# Recognition of a Deinococcus DUF2268 protein by a minibinder

A tryptophan, set in a helix among aliphatic residues and close to a β-sheet, is the most distinctive residue of the site examined here. It belongs to the target, a DUF2268 domain-containing protein from Deinococcus, of which the sequence below may be a single domain.

Target sequence: MVEKALARFATELDLDGVDVVLMSSTFTLPETGVHGYAPNAHQVDLSVTPGSPAFQRLWLTEVPATLAHELHHVRRWRGPGYGKTLLEALVSEGLAQHFEAGYRGESPIYAQPTMDLAALWERAQPQLSAPHDHAAWFFGSPAQDFPRWGGYALGYELVRRFFAAQGGDAVSHANTPASAFEGAWWVSCLT

Starting minibinder, 63 residues: MRKNKKVKVFRINDTLYIVLPLFSDEARVDSSEPEGLDVEGVDDEDMIKFAEEFLGVEVEEDE

All structures and binding outcomes here are computed predictions, not measurements. The starting design has no reliably modelled position on the target. Each mutant is made from, and compared with, the best design so far, called the parent.

## 1. Pro34Leu

The predicted effect of Pro34Leu on binding is positive. The binder now takes a defined position, with Leu34 of its first helix resting against target strand residue Val21. Leucine offers a nonpolar partner to that valine and restores the backbone NH that proline lacks, so better packing and a steadier helix may both contribute. This mutant becomes the parent.

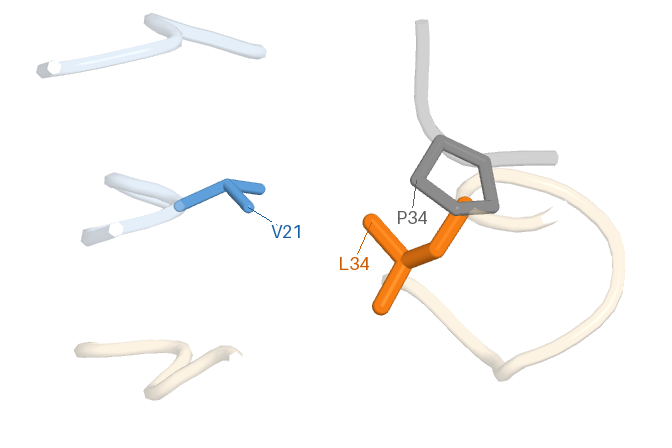
Pro34Leu beside target Val21, with the old side chain in gray, the new one in orange and the target's residues in blue. Only one of the repeated predictions is pictured each time, with dashes for its possible hydrogen bonds; the discussion ignores those that don't recur across predictions.

## 2. Val42Gln

The Val42Gln mutant's predicted affinity seems about the same as the parent's. In a binder loop, Val42 lies against target Ser24 and hydrogen-bonds to it through the backbone, whereas Gln42 only grazes the serine. These contacts apparently contribute little. The parent is retained.

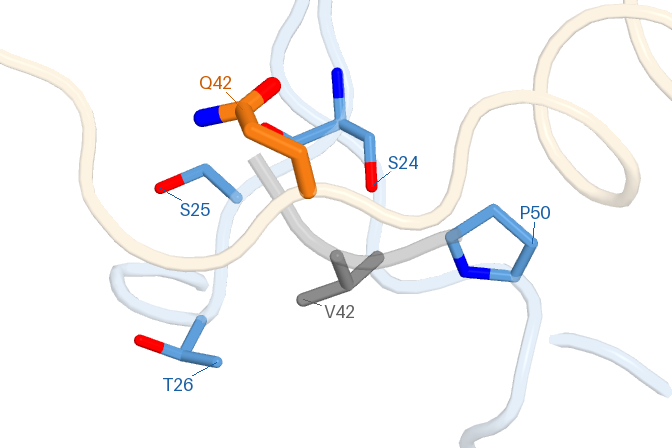
Val42Gln with target Ser24, Ser25, Thr26 and Pro50.

## 3. Phe23Pro

Phe23Pro leads to a predicted loss of affinity. Binder Phe23 reaches from a loop to target Leu6, Ala10, Leu15, Asp16, Val18 and Leu71, and makes a main-chain hydrogen bond with target Gly17. Proline keeps only the contact with Asp16. Binder Leu22 takes over the bond to Gly17, but binder Val29 and Asp46 lose packing. The likely cause is that proline cannot fill the largely nonpolar pocket occupied by the phenyl ring. Phe23 stays.

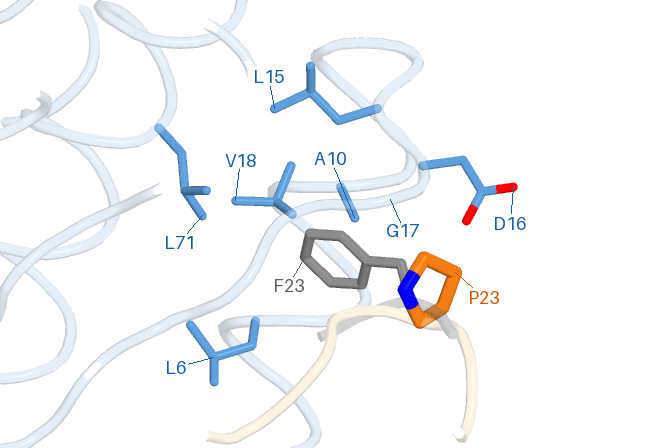
Phe23Pro amid target Leu6, Ala10, Leu15, Asp16, Gly17, Val18 and Leu71.

## 4. Leu16Tyr and Met47Trp

Under Leu16Tyr and Met47Trp together, modelled binding is impaired. In the parent, strand residue Leu16 just brushes target Leu22 and Met23, while Met47, in the binder's second helix, fits against target Leu22, Met23, Ser24 and Val48. The double mutant cannot be placed reliably on the target. Either aromatic ring may be too bulky for its surroundings, but their effects cannot be separated here. Neither mutation is kept.

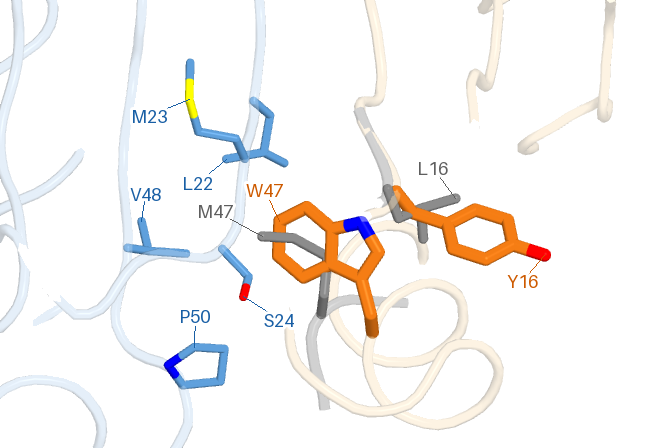
Met47Trp and Leu16Tyr with target Leu22, Met23, Ser24, Val48 and Pro50.

## 5. Arg28Asn and Val29Asn

The mutant carrying Arg28Asn and Val29Asn is expected to lose affinity. Both binder loop positions keep their backbone hydrogen bonds to target Asp19. Asn28 adds a bond to the backbone of target Gly17, and Asn29 adds one to Asp19. However, the valine's packing against target Val21 and Gln43 disappears, as do the links from binder Phe23 to target Gly17 and from binder Asp46 to target Pro50. The new polar contacts apparently fail to repay these losses, and the parent stands.

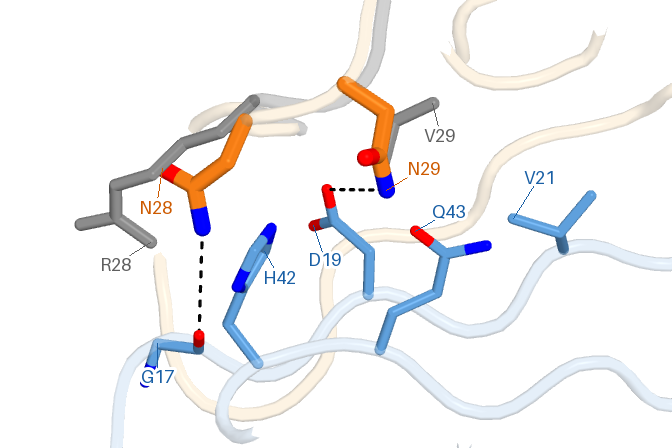
Arg28Asn and Val29Asn with target Gly17, Asp19, Val21, His42 and Gln43.

## 6. Val42Leu

The computed effect of Val42Leu on binding is neutral. Binder Leu42 preserves the valine's interactions with target Ser24 and extends to target Ser25, Thr26 and Thr49. These small polar residues probably offer little reward for added hydrocarbon. Valine, glutamine and leucine all fare about alike, suggesting a permissive position. Val42 remains.

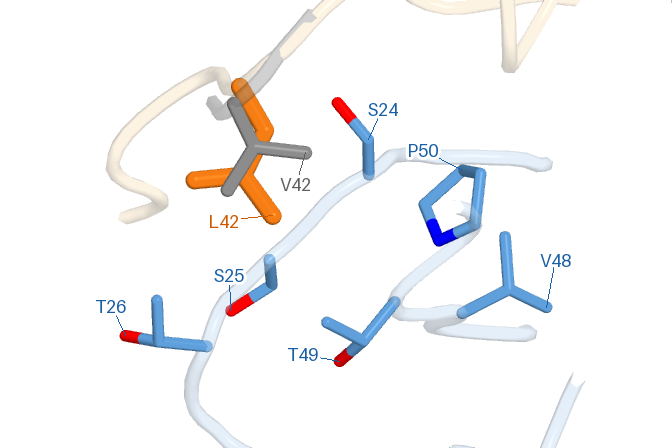
Val42Leu with target Ser24, Ser25, Thr26, Val48, Thr49 and Pro50.

## 7. Leu16Trp

Compared with the parent, the Leu16Trp mutant has a lower predicted affinity. Binder Leu16 hardly meets target Leu22 and Met23, yet tryptophan here leaves the complex without a dependable arrangement. Such faint contacts do not explain the result. A large ring may disturb the binder's own packing, which would also fit the earlier mutant containing Tyr16. Leu16 is kept.

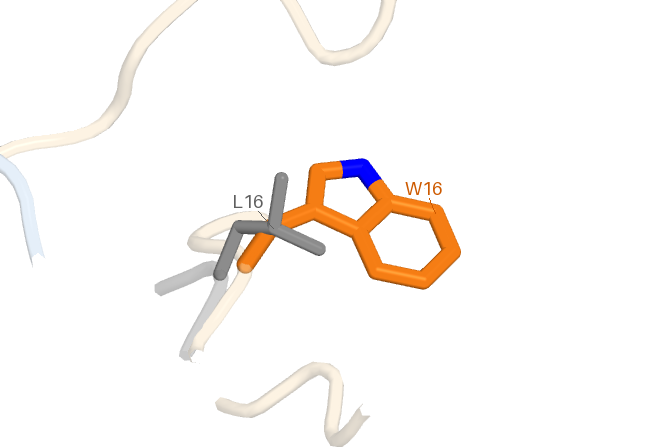
Leu16Trp, with no target residue near enough to be drawn.

## 8. Arg28Glu

Arg28Glu gives approximate parity in predicted affinity. Binder residue 28 bonds to target Asp19 through its backbone, and glutamate does so just as arginine does, which may explain why charge reversal is tolerated beside an acidic residue. The main-chain bond between binder Phe23 and target Gly17 is lost without evident cost. The parent is unchanged.

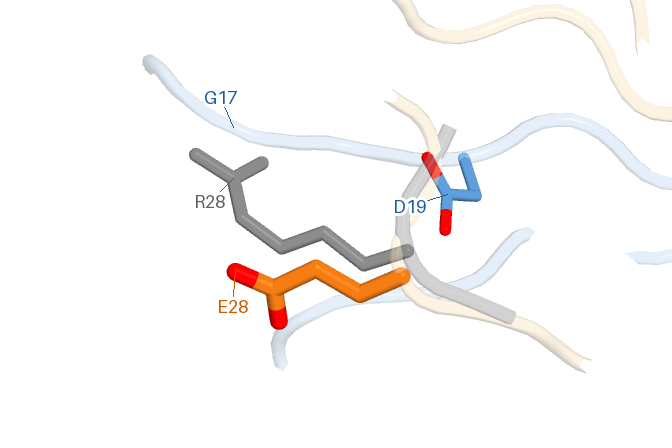
Arg28Glu beside target Gly17 and Asp19.

## 9. Val29Asn

Predicted binding is impaired under Val29Asn alone. Binder Asn29 keeps the backbone bond to target Asp19 and adds a side-chain bond, but gives up the valine's packing against target Asp19, Val21 and Gln43. Binder Tyr17 also leaves target Val21, and the bond from binder Phe23 to target Gly17 lapses again. Nonpolar cover over this part of the sheet seems worth more than a hydrogen bond that must compete with water. This mutation could by itself account for the decline of mutant 5, and it is discarded.

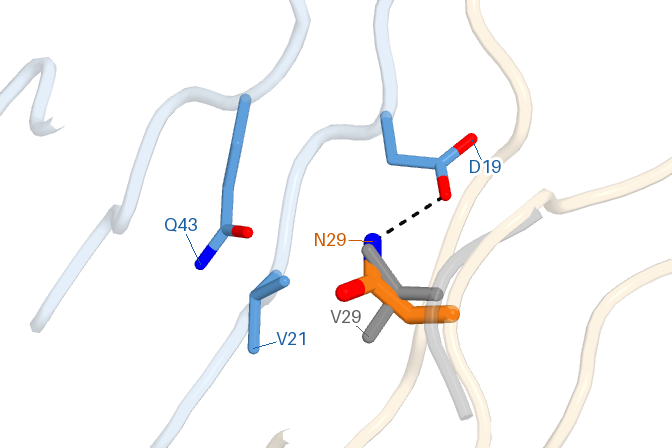
Val29Asn with target Asp19, Val21 and Gln43.

## 10. Leu55Phe

The Leu55Phe mutant is expected to gain a great deal of affinity. Leu55, in the binder's second helix, has no persistent contact with the target, whereas phenylalanine reaches target Leu46 on a strand and Leu67 on a helix. Packing along the binder's strand also changes: its Ile18 now meets target Leu22, and its Leu20 meets target Val20 and Leu22, although its Val19 leaves target Val21. The longer, flat side chain plausibly fills a hydrophobic space between sheet and helix and helps seat the strand. This mutant becomes the parent.

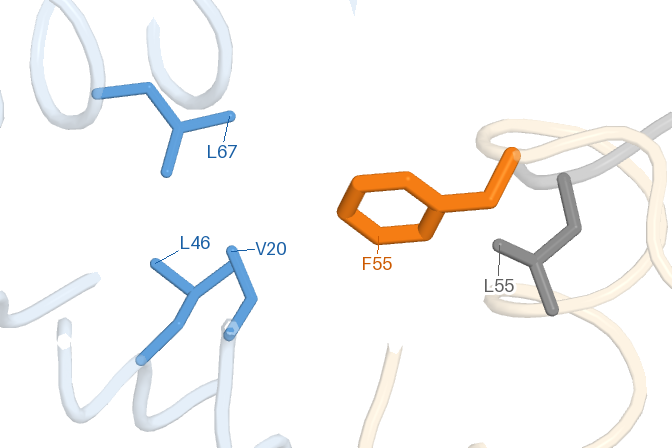
Leu55Phe with target Val20, Leu46 and Leu67.

## 11. Arg28Ala and Phe54Lys

The predicted effect of Arg28Ala with Phe54Lys is strongly negative. Binder Ala28 retains the backbone bond to target Asp19. Binder Phe54 lies against target Val2, Trp59, Val63 and Pro64, but lysine keeps only Trp59. Binder Ile18 and Phe50 also lose their contacts with target Leu22 and Val48, respectively. A charge in place of a ring on this nonpolar patch is the likelier cause, though the pair alone cannot establish that. Both mutations are dropped.

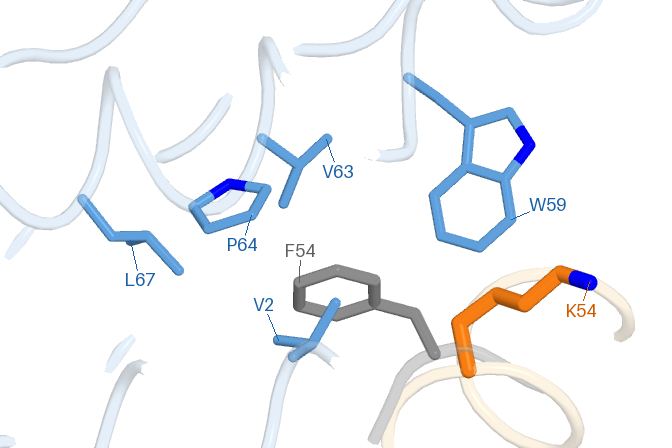
Phe54Lys with target Val2, Trp59, Val63, Pro64 and Leu67.

## 12. Leu20Val and Asp46Leu

With Leu20Val and Asp46Leu, modelled affinity is higher than the parent's. Binder residue 20 keeps its main-chain bond with target Val20 but no longer packs against target Val20 and Leu22. Binder residue 46 touches target Pro50 both before and after. Elsewhere, binder Glu53 meets target Trp59, and binder Phe50 leaves target Val48. Leucine may suit the nonpolar proline ring better than aspartate does, and valine generally favors strands, but neither mutation can be credited separately. Both pass into the new parent.

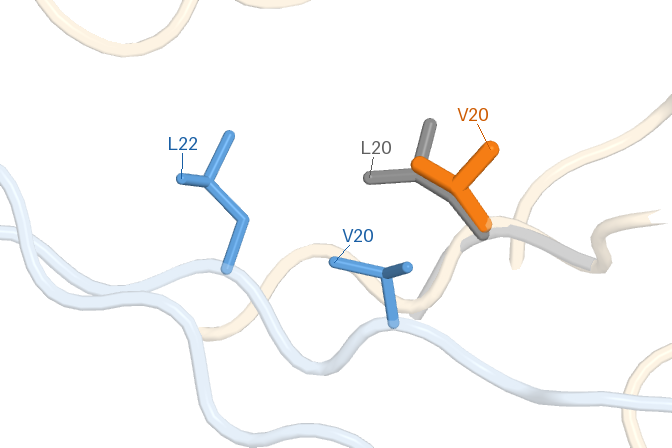
Leu20Val beside target Val20 and Leu22.

## 13. Leu34Gln

Leu34Gln brings a predicted loss of affinity. Where binder Leu34 sits against target Val21, glutamine merely skims target Val21, Gln43 and Asp45. Binder Val19 picks up contact with Val21, and binder Val39 shifts from target Met23 to Phe27. Because glutamine is comfortable in helices, the loss suggests that leucine supplies useful hydrophobic contact beyond any benefit of removing proline. Leu34 stays.

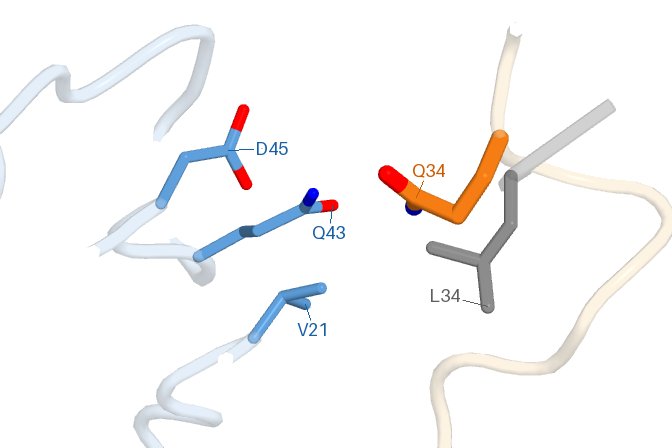
Leu34Gln with target Val21, Gln43 and Asp45.

## 14. Phe54Lys

Under Phe54Lys alone, computed binding is severely impaired. In this parent, binder Phe54 engages target Val2, Trp59, Val63, Pro64 and Leu67. Lysine again holds only Trp59, and binder Glu53 loses its own contact with that tryptophan. New contacts from binder Leu22, Arg28 and Val42 do not make up the difference. Lysine probably fits poorly because it lacks the ring's broad face and its charge is costly to bury, which could also suffice to explain mutant 11. Phe54 is retained.

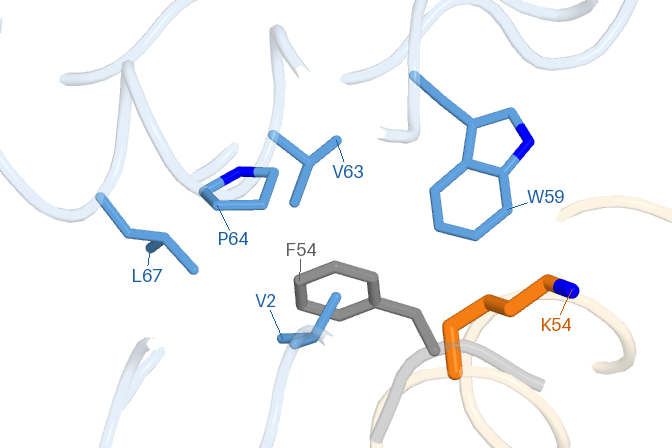
Phe54Lys among target Val2, Trp59, Val63, Pro64 and Leu67.

## 15. Tyr17Trp and Phe54Val

The mutant combining Tyr17Trp and Phe54Val is predicted to lose much of the parent's affinity. On the binder's strand, Trp17 keeps the contact with target Met23 and adds target Val21. Binder Val54 still touches target Val2 and Trp59 but falls short of Val63, Pro64 and Leu67. Considered with the lysine mutants, this suggests that position 54 needs size as well as hydrophobicity, although a penalty from Trp17 cannot be excluded. Neither mutation is carried forward.

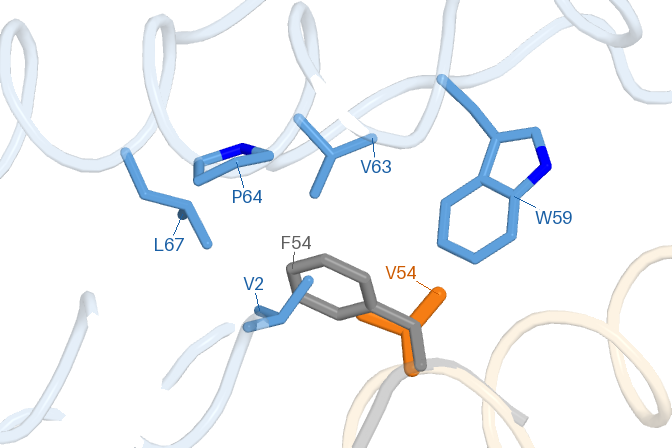
Phe54Val with target Val2, Trp59, Val63, Pro64 and Leu67.

## 16. Phe55Val

The modelled effect of Phe55Val on binding is negative. Binder Phe55 makes only light contact with target Val20, Leu46 and Leu67 in this parent, and valine makes none that lasts. Binder Phe54 also loses target Trp59, and the binder's loops shed contacts while its strand gains some. Since both leucine and valine fare worse than phenylalanine, the ring's reach may help position the helix even when its direct contacts are slight. The binder keeps Phe55.

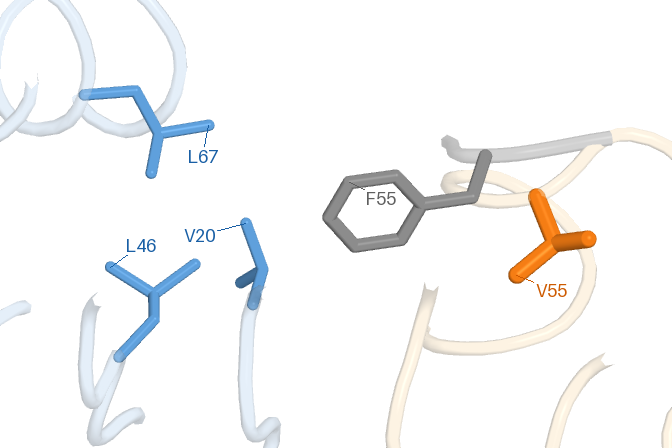
Phe55Val with target Val20, Leu46 and Leu67.

## 17. Ile18Val

The Ile18Val mutant's predicted affinity appears much the same as the parent's. Either residue at binder position 18 makes a main-chain hydrogen bond with target Leu22 and packs against it, and in the mutant binder Val19 also touches target Val21. Both side chains are β-branched and suited to a strand, so isoleucine's extra carbon seems dispensable. The parent stands.

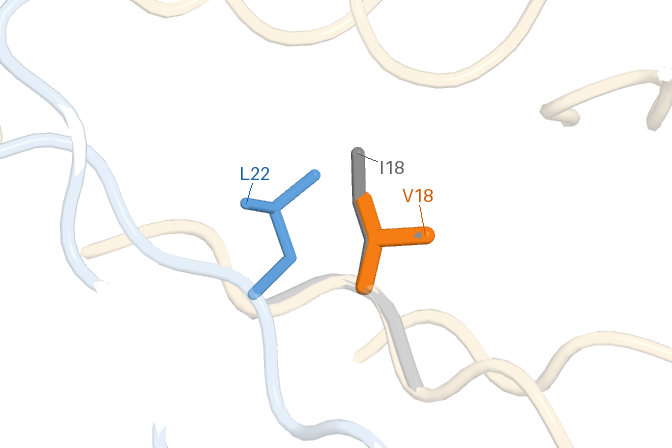
Ile18Val beside target Leu22.

## What the target asks of a binder

The best design of the series is mutant 12, which carries Leu20Val, Pro34Leu, Asp46Leu and Leu55Phe. It is predicted to bind far better than the starting design, and its interface is modelled with confidence.

Final sequence: MRKNKKVKVFRINDTLYIVVPLFSDEARVDSSELEGLDVEGVDDELMIKFAEEFFGVEVEEDE

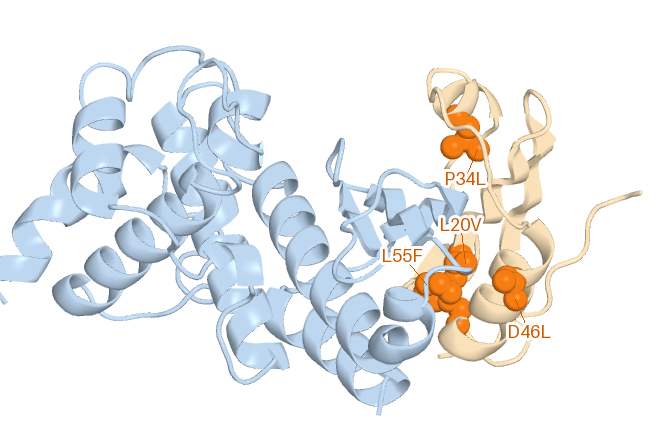
The whole final complex, with the target in pale blue, the binder in pale orange and the side chains that differ from the start as orange spheres.

The predictions favor a binder that pairs a strand with the target's sheet and surrounds it with nonpolar side chains. Binder residues 18, 20 and 22 make main-chain hydrogen bonds with target Leu22, Val20 and Val18, respectively, and valine is accommodated at the first two of these binder positions.

Phenylalanine is the favored residue among those tried at binder positions 23, 54 and 55. Phe23 occupies the pocket around target Leu6, Leu15 and Leu71, Phe54 covers the helical patch around target Trp59 and Val63, and binder Phe55 reaches toward target Leu46 and Leu67. Aliphatic residues are preferred at binder positions 29 and 34, over target Val21. Binder Leu46, Met47 and Phe50 extend the nonpolar face, though their separate contributions are untested. Binder positions 28 and 42 tolerate varied side chains.

The predictions argue against a charged or smaller residue in place of those phenylalanines, polar amides over target Val21, proline at binder position 34, and a bulky aromatic ring at binder position 16.